Biochemist: The target is asparagine synthetase B, the enzyme that makes asparagine from aspartate. The site is an exposed strand edge, with a helix and loops nearby.

The target sequence is MCSIFGVLDIKTDAGELRKKALELSRLMRHRGPDWSGVYASDKAILAHERLSIVDVNAGAQPLYNEKKTHALAVNGEIYNHQALRAEYGDRYAFQTGSDCEVILALYQEKGPEFLDDLQGMFAFALYDSEKDAYLIGRDHIGIIPLYMGHDEHGNFYVASEMKALVPVCPHH

The starting 64-residue minibinder is MKKKKISFKPDPLPGEKFIFFFERSEDSLKIILISPSEKREFLLEKNDEIEIDFVGSIFRIRLS

Predicted complex (target, then binder):
Amino acid sequence: MCSIFGVLDIKTDAGELRKKALELSRLMRHRGPDWSGVYASDKAILAHERLSIVDVNAGAQPLYNEKKTHALAVNGEIYNHQALRAEYGDRYAFQTGSDCEVILALYQEKGPEFLDDLQGMFAFALYDSEKDAYLIGRDHIGIIPLYMGHDEHGNFYVASEMKALVPVCPHH
Amino acid sequence: MKKKKISFKPDPLPGEKFIFFFERSEDSLKIILISPSEKREFLLEKNDEIEIDFVGSIFRIRLS
């Protein structure tokens, strides 16, 4: 299982928070010494770790649009990705072969209202640096887990496992 | 300091999906909660806090 860790809507020093984020991400079991990728800015940190090298079709994450203004960390499988790639391929420049990249295309064209367009299972976090906007999506039952919480400063955390949030978010 | 308390309890169906979106402006925060059955939109201003109860999970979001 791949792991998502993110800190969104950052209210405190992002440099210090990046160090804390790396510590917290180690609480989620990693299959290798390095994360597959990290996006970091003053407003958001998104990290994605691949749990298996046999997942070669997923590509490196986070996934980015062509301009790199939108960053997406995602776990899941999008069953209708080929149809979506065909529909949006003339308006969105796909950068990878990942089935999940279609989420970036849908967001670009429709904003946040694209649930009905996706056929699949997913959990994701997306940061839009052009609008200073944040998008979190997943299924209700948590077939693919994603947990959320705030710390006392108002930094918004997302993680694939609850144990990464425990040190910074209230248990109540 | 709490100013608003909003409960969002979409009807839970197997495989139901949702999107939690928020967009920060100069002095406000727009929040959109989307499920297959409903869409709820909120605009938070300075000193506002929203508390979201989503299937037993409580999230607190502040404009600070």
């Amino acid at each position: 299982m791949c792991s998502i860790f993110g800190v969104l809507d950052i209210k405190t020093d992002a440099g210090e928070l990046r160090k804390k984020a790396l510590e917290l991400s180690r609480l989620m079991r990693h299959r290798g010494p390095d994360w597959s990728g990290v996006y970091a800015s003053d407003k958001a940190i998104l990290a994605h770790e691949r749990l298996s090298i046999v997942d070669v079709n997923a590509g490196a994450q986070p996934l980015y649009n062509e301009k790199k203004t939108h960053a997406l960390a995602v776990n899941g499988e999008i069953y209708n990705h080929q149809a979506l790639r065909a529909e949006y391929g003339d308006r969105y420049a796909f950068q990878t072969g990942s089935d999940c990249e279609v989420i970036l295309a849908l967001y670009q064209e429709k904003g946040p209202e694209f649930l009905d367009d996706l056929q699949g299972m997913f959990a994701f976090a997306l940061y839009d640096s052009e609008k200073d906007a944040y998008l979190i999506g997943r299924d209700h039952i948590g077939i693919i887990p994603l947990y959320m919480g705030h710390d006392e400063h108002g930094n918004f955390y997302v993680a694939s496992e609850m144990k990464a949030l425990v040190p910074v978010c209230p248990h109540h | 300091m709490k100013k608003k308390k909003i409960s969002f309890k979409p009807d839970p169906l197997p495989g139901e999906k949702f999107i939690f979106f928020f967009e920060r402006s100069e002095d406000s925060l727009k929040i959109i909660l989307i499920s297959p059955s409903e869409k709820r939109e909120f605009l938070l201003e300075k000193n506002d806090e929203i508390e979201i109860d989503f299937v037993g999970s409580i999230f607190r979001i502040r404009l600070s």

How do they meet?

Structural biologist: All structures and outcomes here come from prediction, not measurement, so real binding may differ. The binder's second strand pairs with the target's through backbone hydrogen bonds, from binder F18, F20, F22 and R24 to target R138, I136, Y134 and D132, respectively.

Biochemist: Each round edits the best design so far. Is F59Y+S64T a predicted downgrade?

Structural biologist: No, essentially a lateral move, so it is not kept. Binder residue 59 rests against target M148 with or without the hydroxyl, and residue 64 only grazes target K11 either way.

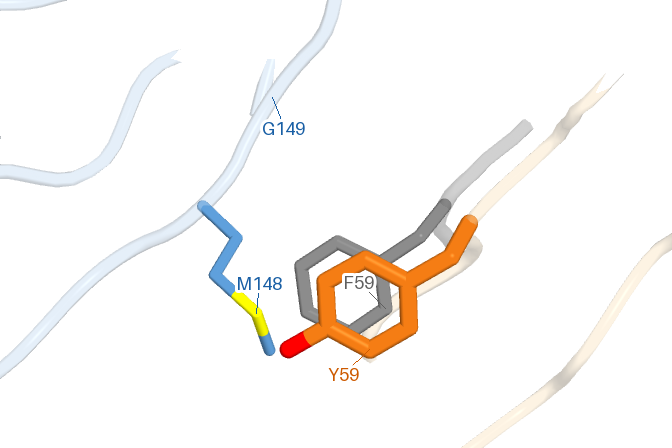
F59Y near target M148 and G149, with the old side chain gray, the new one orange and target residues blue. Only one of the repeated predictions is pictured each time, with dashes for its possible hydrogen bonds; a bond that most other predictions lack is treated as absent in the text.

Biochemist: Should E23Q+V55Q bind more or less avidly?

Structural biologist: About equally, by prediction, so the starting design stays. Binder Q23 keeps target A133 and adds K131, while the loop edit V55Q gives up target H140, which binder K17 now touches. These small changes may cancel.

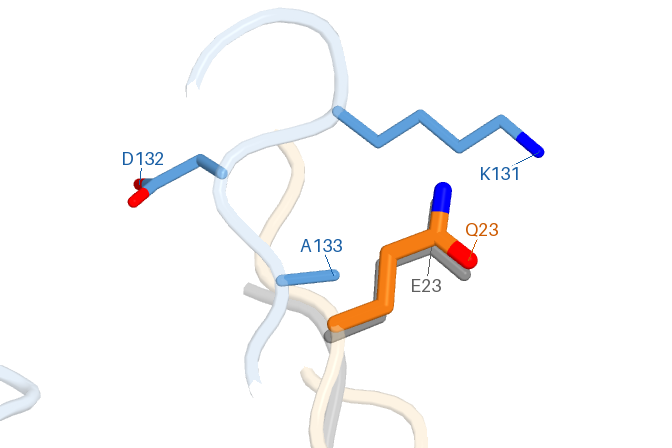
E23Q beside target K131, D132 and A133.

Biochemist: What is the expected outcome of K17E+F20K?

Structural biologist: Probably much weaker binding, with no reliable placement of the binder. Its K17 lies against target L115, F122 and D139, so glutamate there could repel the aspartate. F20K also puts a charge in the middle of the pairing strand. Either could be responsible.

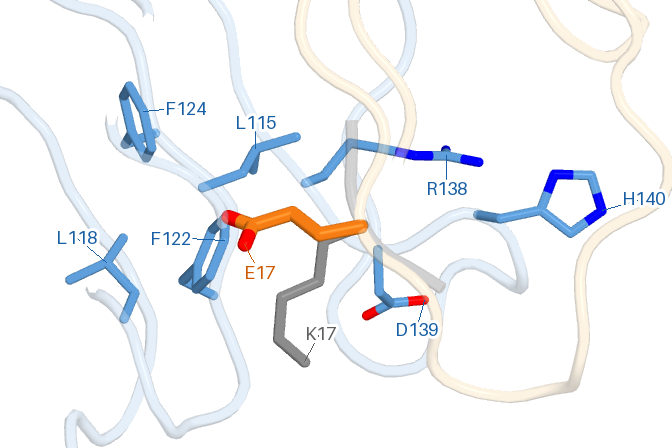
K17E laid onto the earlier pose, near target L115, F122 and D139.

Biochemist: Does D11E+R24N improve the fit?

Structural biologist: Yes, predicted binding improves, and both edits carry forward. Binder R24 forms a salt bridge with target D9 but sits close to the positive target K11. Neutral N24 hydrogen-bonds to D9 and nestles against target D132, plausibly keeping a polar link without the repulsion. Binder residue 11 has no lasting contact either way, though its contribution cannot be separated.

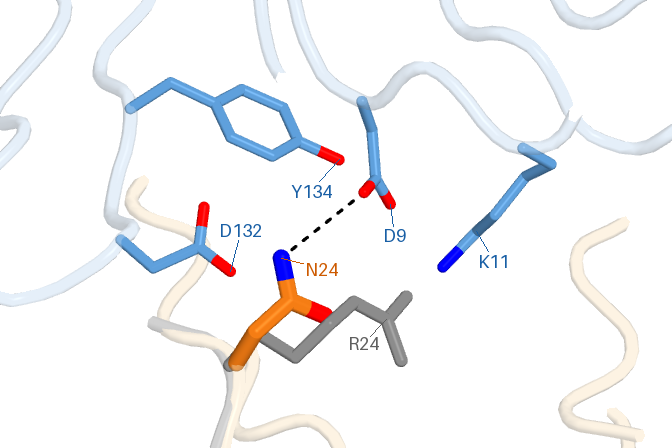
R24N among target D9, K11 and D132.

Biochemist: Would F18Y+N24E count as a step down?

Structural biologist: Yes, a large predicted one. Binder E24 gains a salt bridge with target K11 but brings its negative charge close to target D9 and D132, a likely penalty. Binder Y18 retains the backbone bond to target R138 while losing the phenylalanine's contacts with D139 and H140.

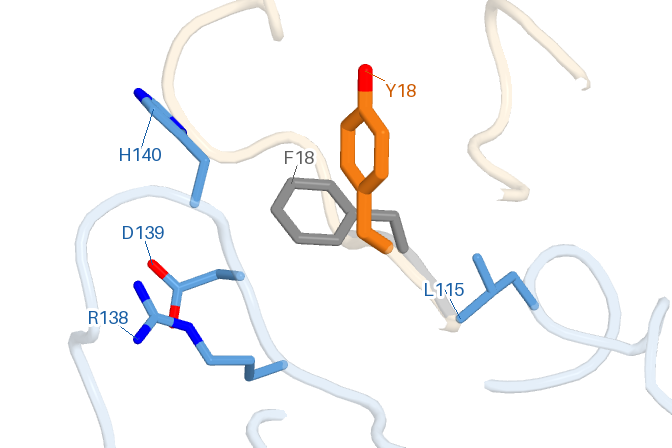
F18Y near target R138, D139 and H140.

Biochemist: Is I19E+F22I expected to hold more or less tightly?

Structural biologist: Far less tightly, and no dependable pose emerges. Binder I19 fills a hydrophobic patch of target F114, L115, F124 and L135, where burying a carboxylate should be costly. F22I also removes the ring lying against target Y134 and F156.

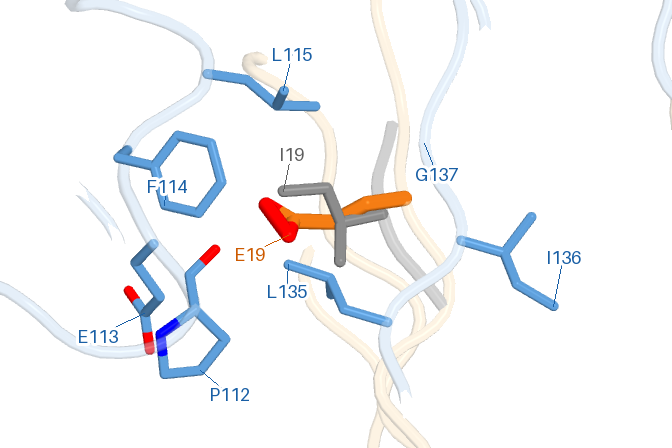
I19E near target F114, L115 and L135.

Biochemist: What should come of I19F+R60L?

Structural biologist: Probably unchanged binding, so neither is adopted. Binder F19 occupies the same patch and also reaches target F122 and G137, suggesting room for a ring but no clear reward. Binder residue 60 merely brushes target H150 in both forms.

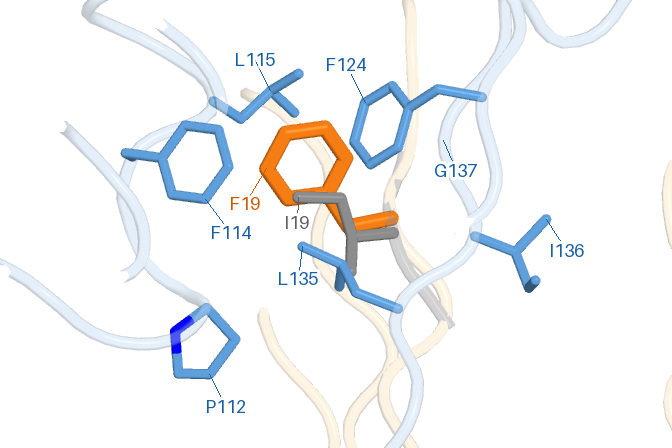
I19F among target F114, L115, F124 and L135.

Biochemist: Does F8Y+F18Y make for a better interface?

Structural biologist: Yes, binding is predicted to improve, and both edits stay. The contacts hardly explain it: binder residue 8, in the first strand, stays off the target, and Y18 again loses target D139 and H140, although binder I19 gains target P112. Since tyrosine is acceptable here, N24E looks the likelier cause of the earlier drop.

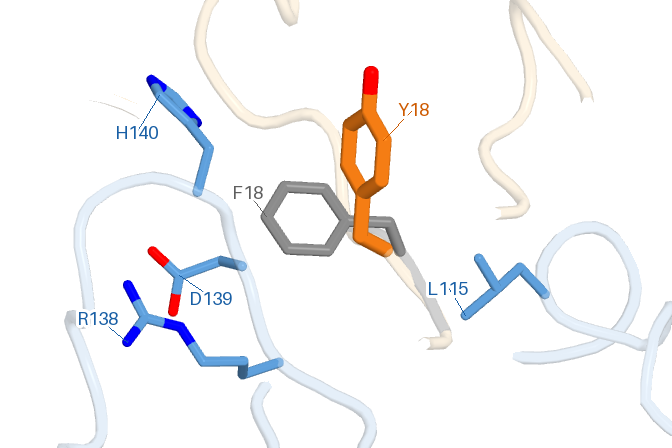
F18Y beside target L115, R138, D139 and H140.

Biochemist: Should we consider E16D+E23R a downgrade?

Structural biologist: Yes, in the prediction. Binder D16 preserves the loop's hydrogen bonds to target H140. Binder R23 keeps target A133 and meets K131, perhaps unfavorably since both are positive, and binder K17 loses target R138. The cause remains uncertain.

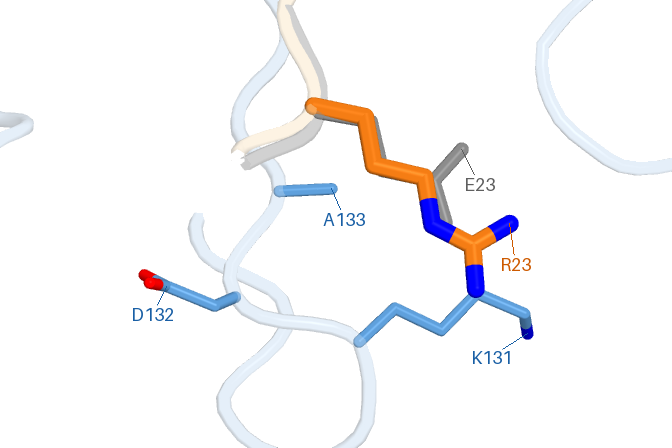
E23R near target K131, D132 and A133.

Biochemist: Is F21T+K39L more or less avid?

Structural biologist: Much less, as modelled, with no trustworthy docking. Binder F21 covers target P112, A133 and L135, a surface threonine is probably too small to span. K39L simultaneously removes the fourth strand's salt bridge to target E113.

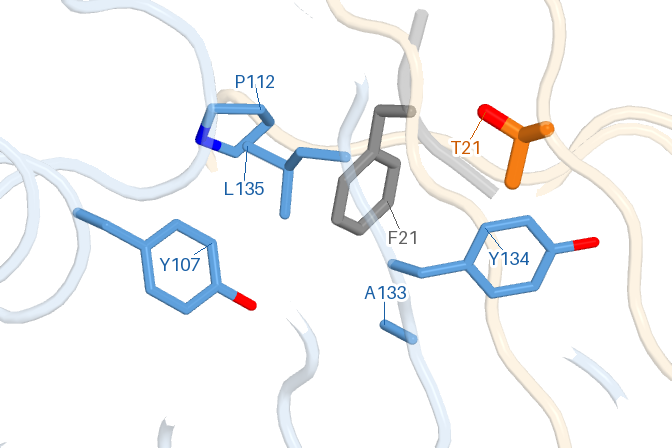
F21T superimposed on the earlier pose, near target P112, A133 and L135.

Biochemist: What do you expect from L13S+I19M?

Structural biologist: Probably diminished binding. In the binder's loop, S13 gains a hydrogen bond to target H140, which leucine only skims. M19 keeps most of the hydrophobic patch but loses target P112. Flexible methionine may suit this strand less than isoleucine, though the edits are not separated.

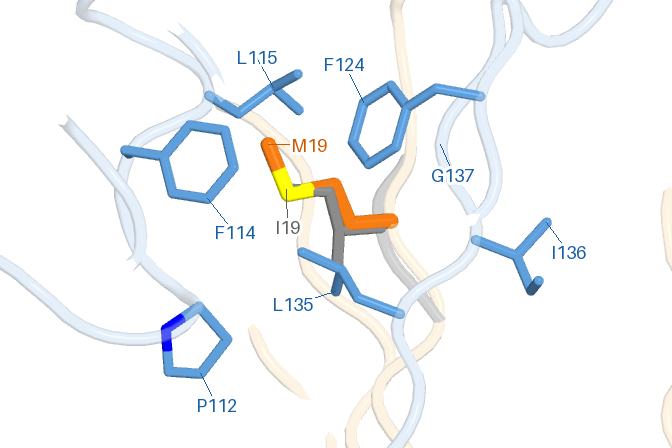
I19M near target P112, F114, L115 and L135.

Biochemist: Does P14V+Y18K improve complementarity?

Structural biologist: No, predicted binding worsens sharply. Binder K18 keeps the backbone bond to target R138 but places a positive charge near that arginine, and P14V may loosen the preceding loop. Binder P12, K17 and I19 lose target H140, R138 and P112, respectively.

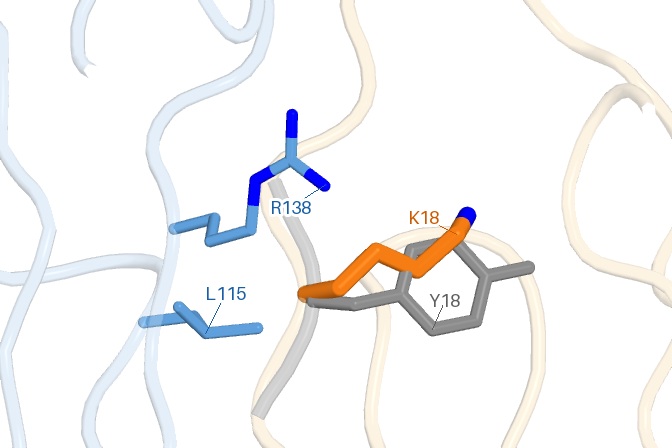
Y18K near target L115 and R138.

Biochemist: Is F22M+I34V a step backward?

Structural biologist: Yes, a predicted downgrade. Binder M22 keeps target Y134 but loses F156, and the shorter V34, in the third strand, keeps target E113 but loses P112. Binder F20 also leaves target M148. Reduced hydrophobic coverage is a plausible explanation.

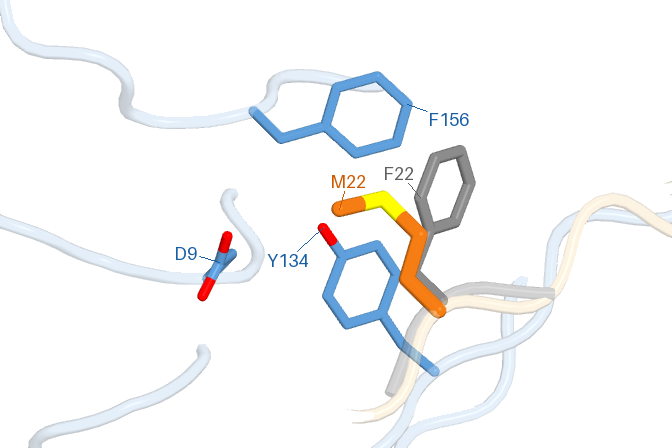
F22M near target D9, Y134 and F156.

Biochemist: Should K9P+S64D bind more or less strongly?

Structural biologist: More strongly, by prediction, and it becomes the best design so far. Neither position makes a persistent target contact, so the effect seems indirect; proline might stiffen its loop. Binder Y18, F20 and F22 gain target H140, F156 and D9, respectively, but other contacts disappear, leaving the reason unclear.

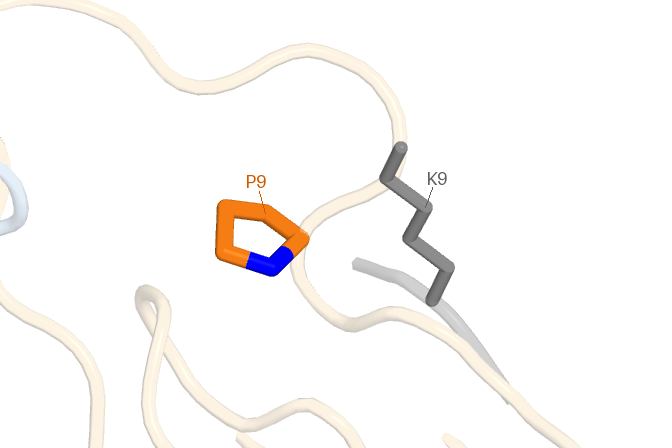
K9P with the old binder laid onto the new pose and no target residue close enough to draw.

Biochemist: What is the forecast for K3I+N24M?

Structural biologist: Probably far weaker binding. Binder M24 keeps the backbone pairing but cannot make asparagine's side-chain hydrogen bonds to target D9 and D132. The pose shifts: binder I3 now reaches target H150 and F156, while binder K17 trades target G120 and F122 for L115.

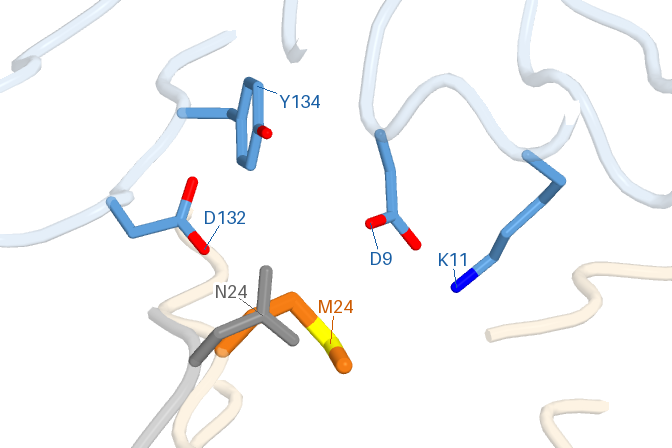
N24M near target D9, K11 and D132.

Biochemist: Does K4E+N24M give a better match?

Structural biologist: No, computed binding is much worse. Binder residue 4 stays clear of the target, and M24 touches target D132 but again lacks those hydrogen bonds. Binder F20 also loses target F156. Two large drops sharing N24M point toward it, although it never appears alone.

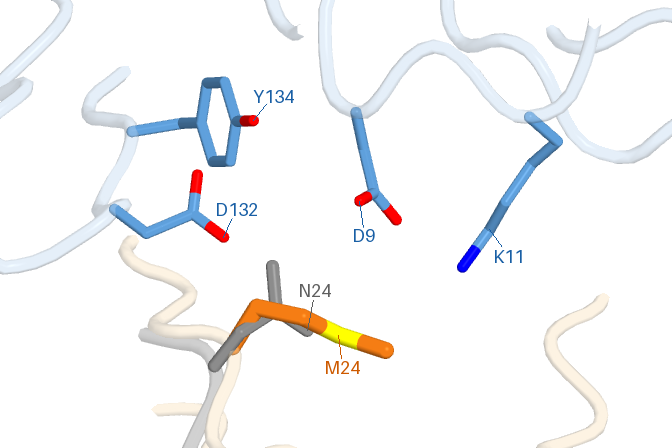
N24M beside target D9, D132 and Y134.

Biochemist: Which design comes out best overall?

Structural biologist: The one carrying F8Y+K9P+D11E+F18Y+R24N+S64D, predicted to bind far better than the start, with a confidently modelled interface.

Its sequence is MKKKKISYPPEPLPGEKYIFFFENSEDSLKIILISPSEKREFLLEKNDEIEIDFVGSIFRIRLD

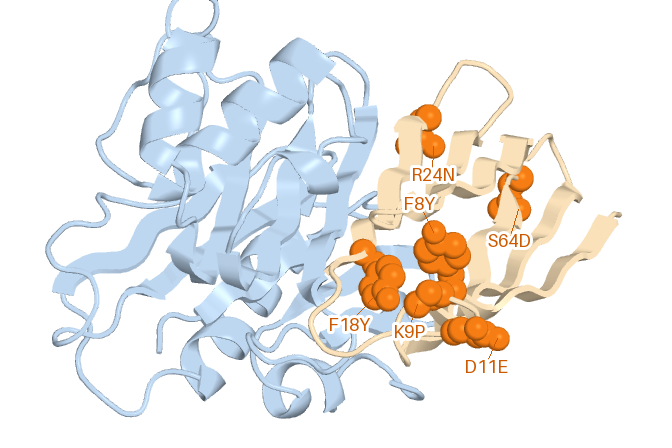
The final complex, with the target pale blue, the binder pale orange and side chains that differ from the start as orange spheres.

Biochemist: So what does this target want from a binder?

Structural biologist: The predictions favor a strand paired along target D132 to R138, with aromatic side chains at binder positions 18, 20, 21 and 22. Position 19 suits isoleucine, or apparently phenylalanine, against target F114, L115, F124 and L135. Position 24 suits neutral, hydrogen-bonding asparagine beside target D9 and D132. The binder's K17 near target D139, I34 against P112 and K39 paired with E113 all seem worth keeping.

Because the edits come in pairs, individual lessons are inferences. Still, the predictions argue against new charges at binder positions 18 to 20, acid at 17, glutamate or methionine at 24, and smaller side chains at 21 and 22.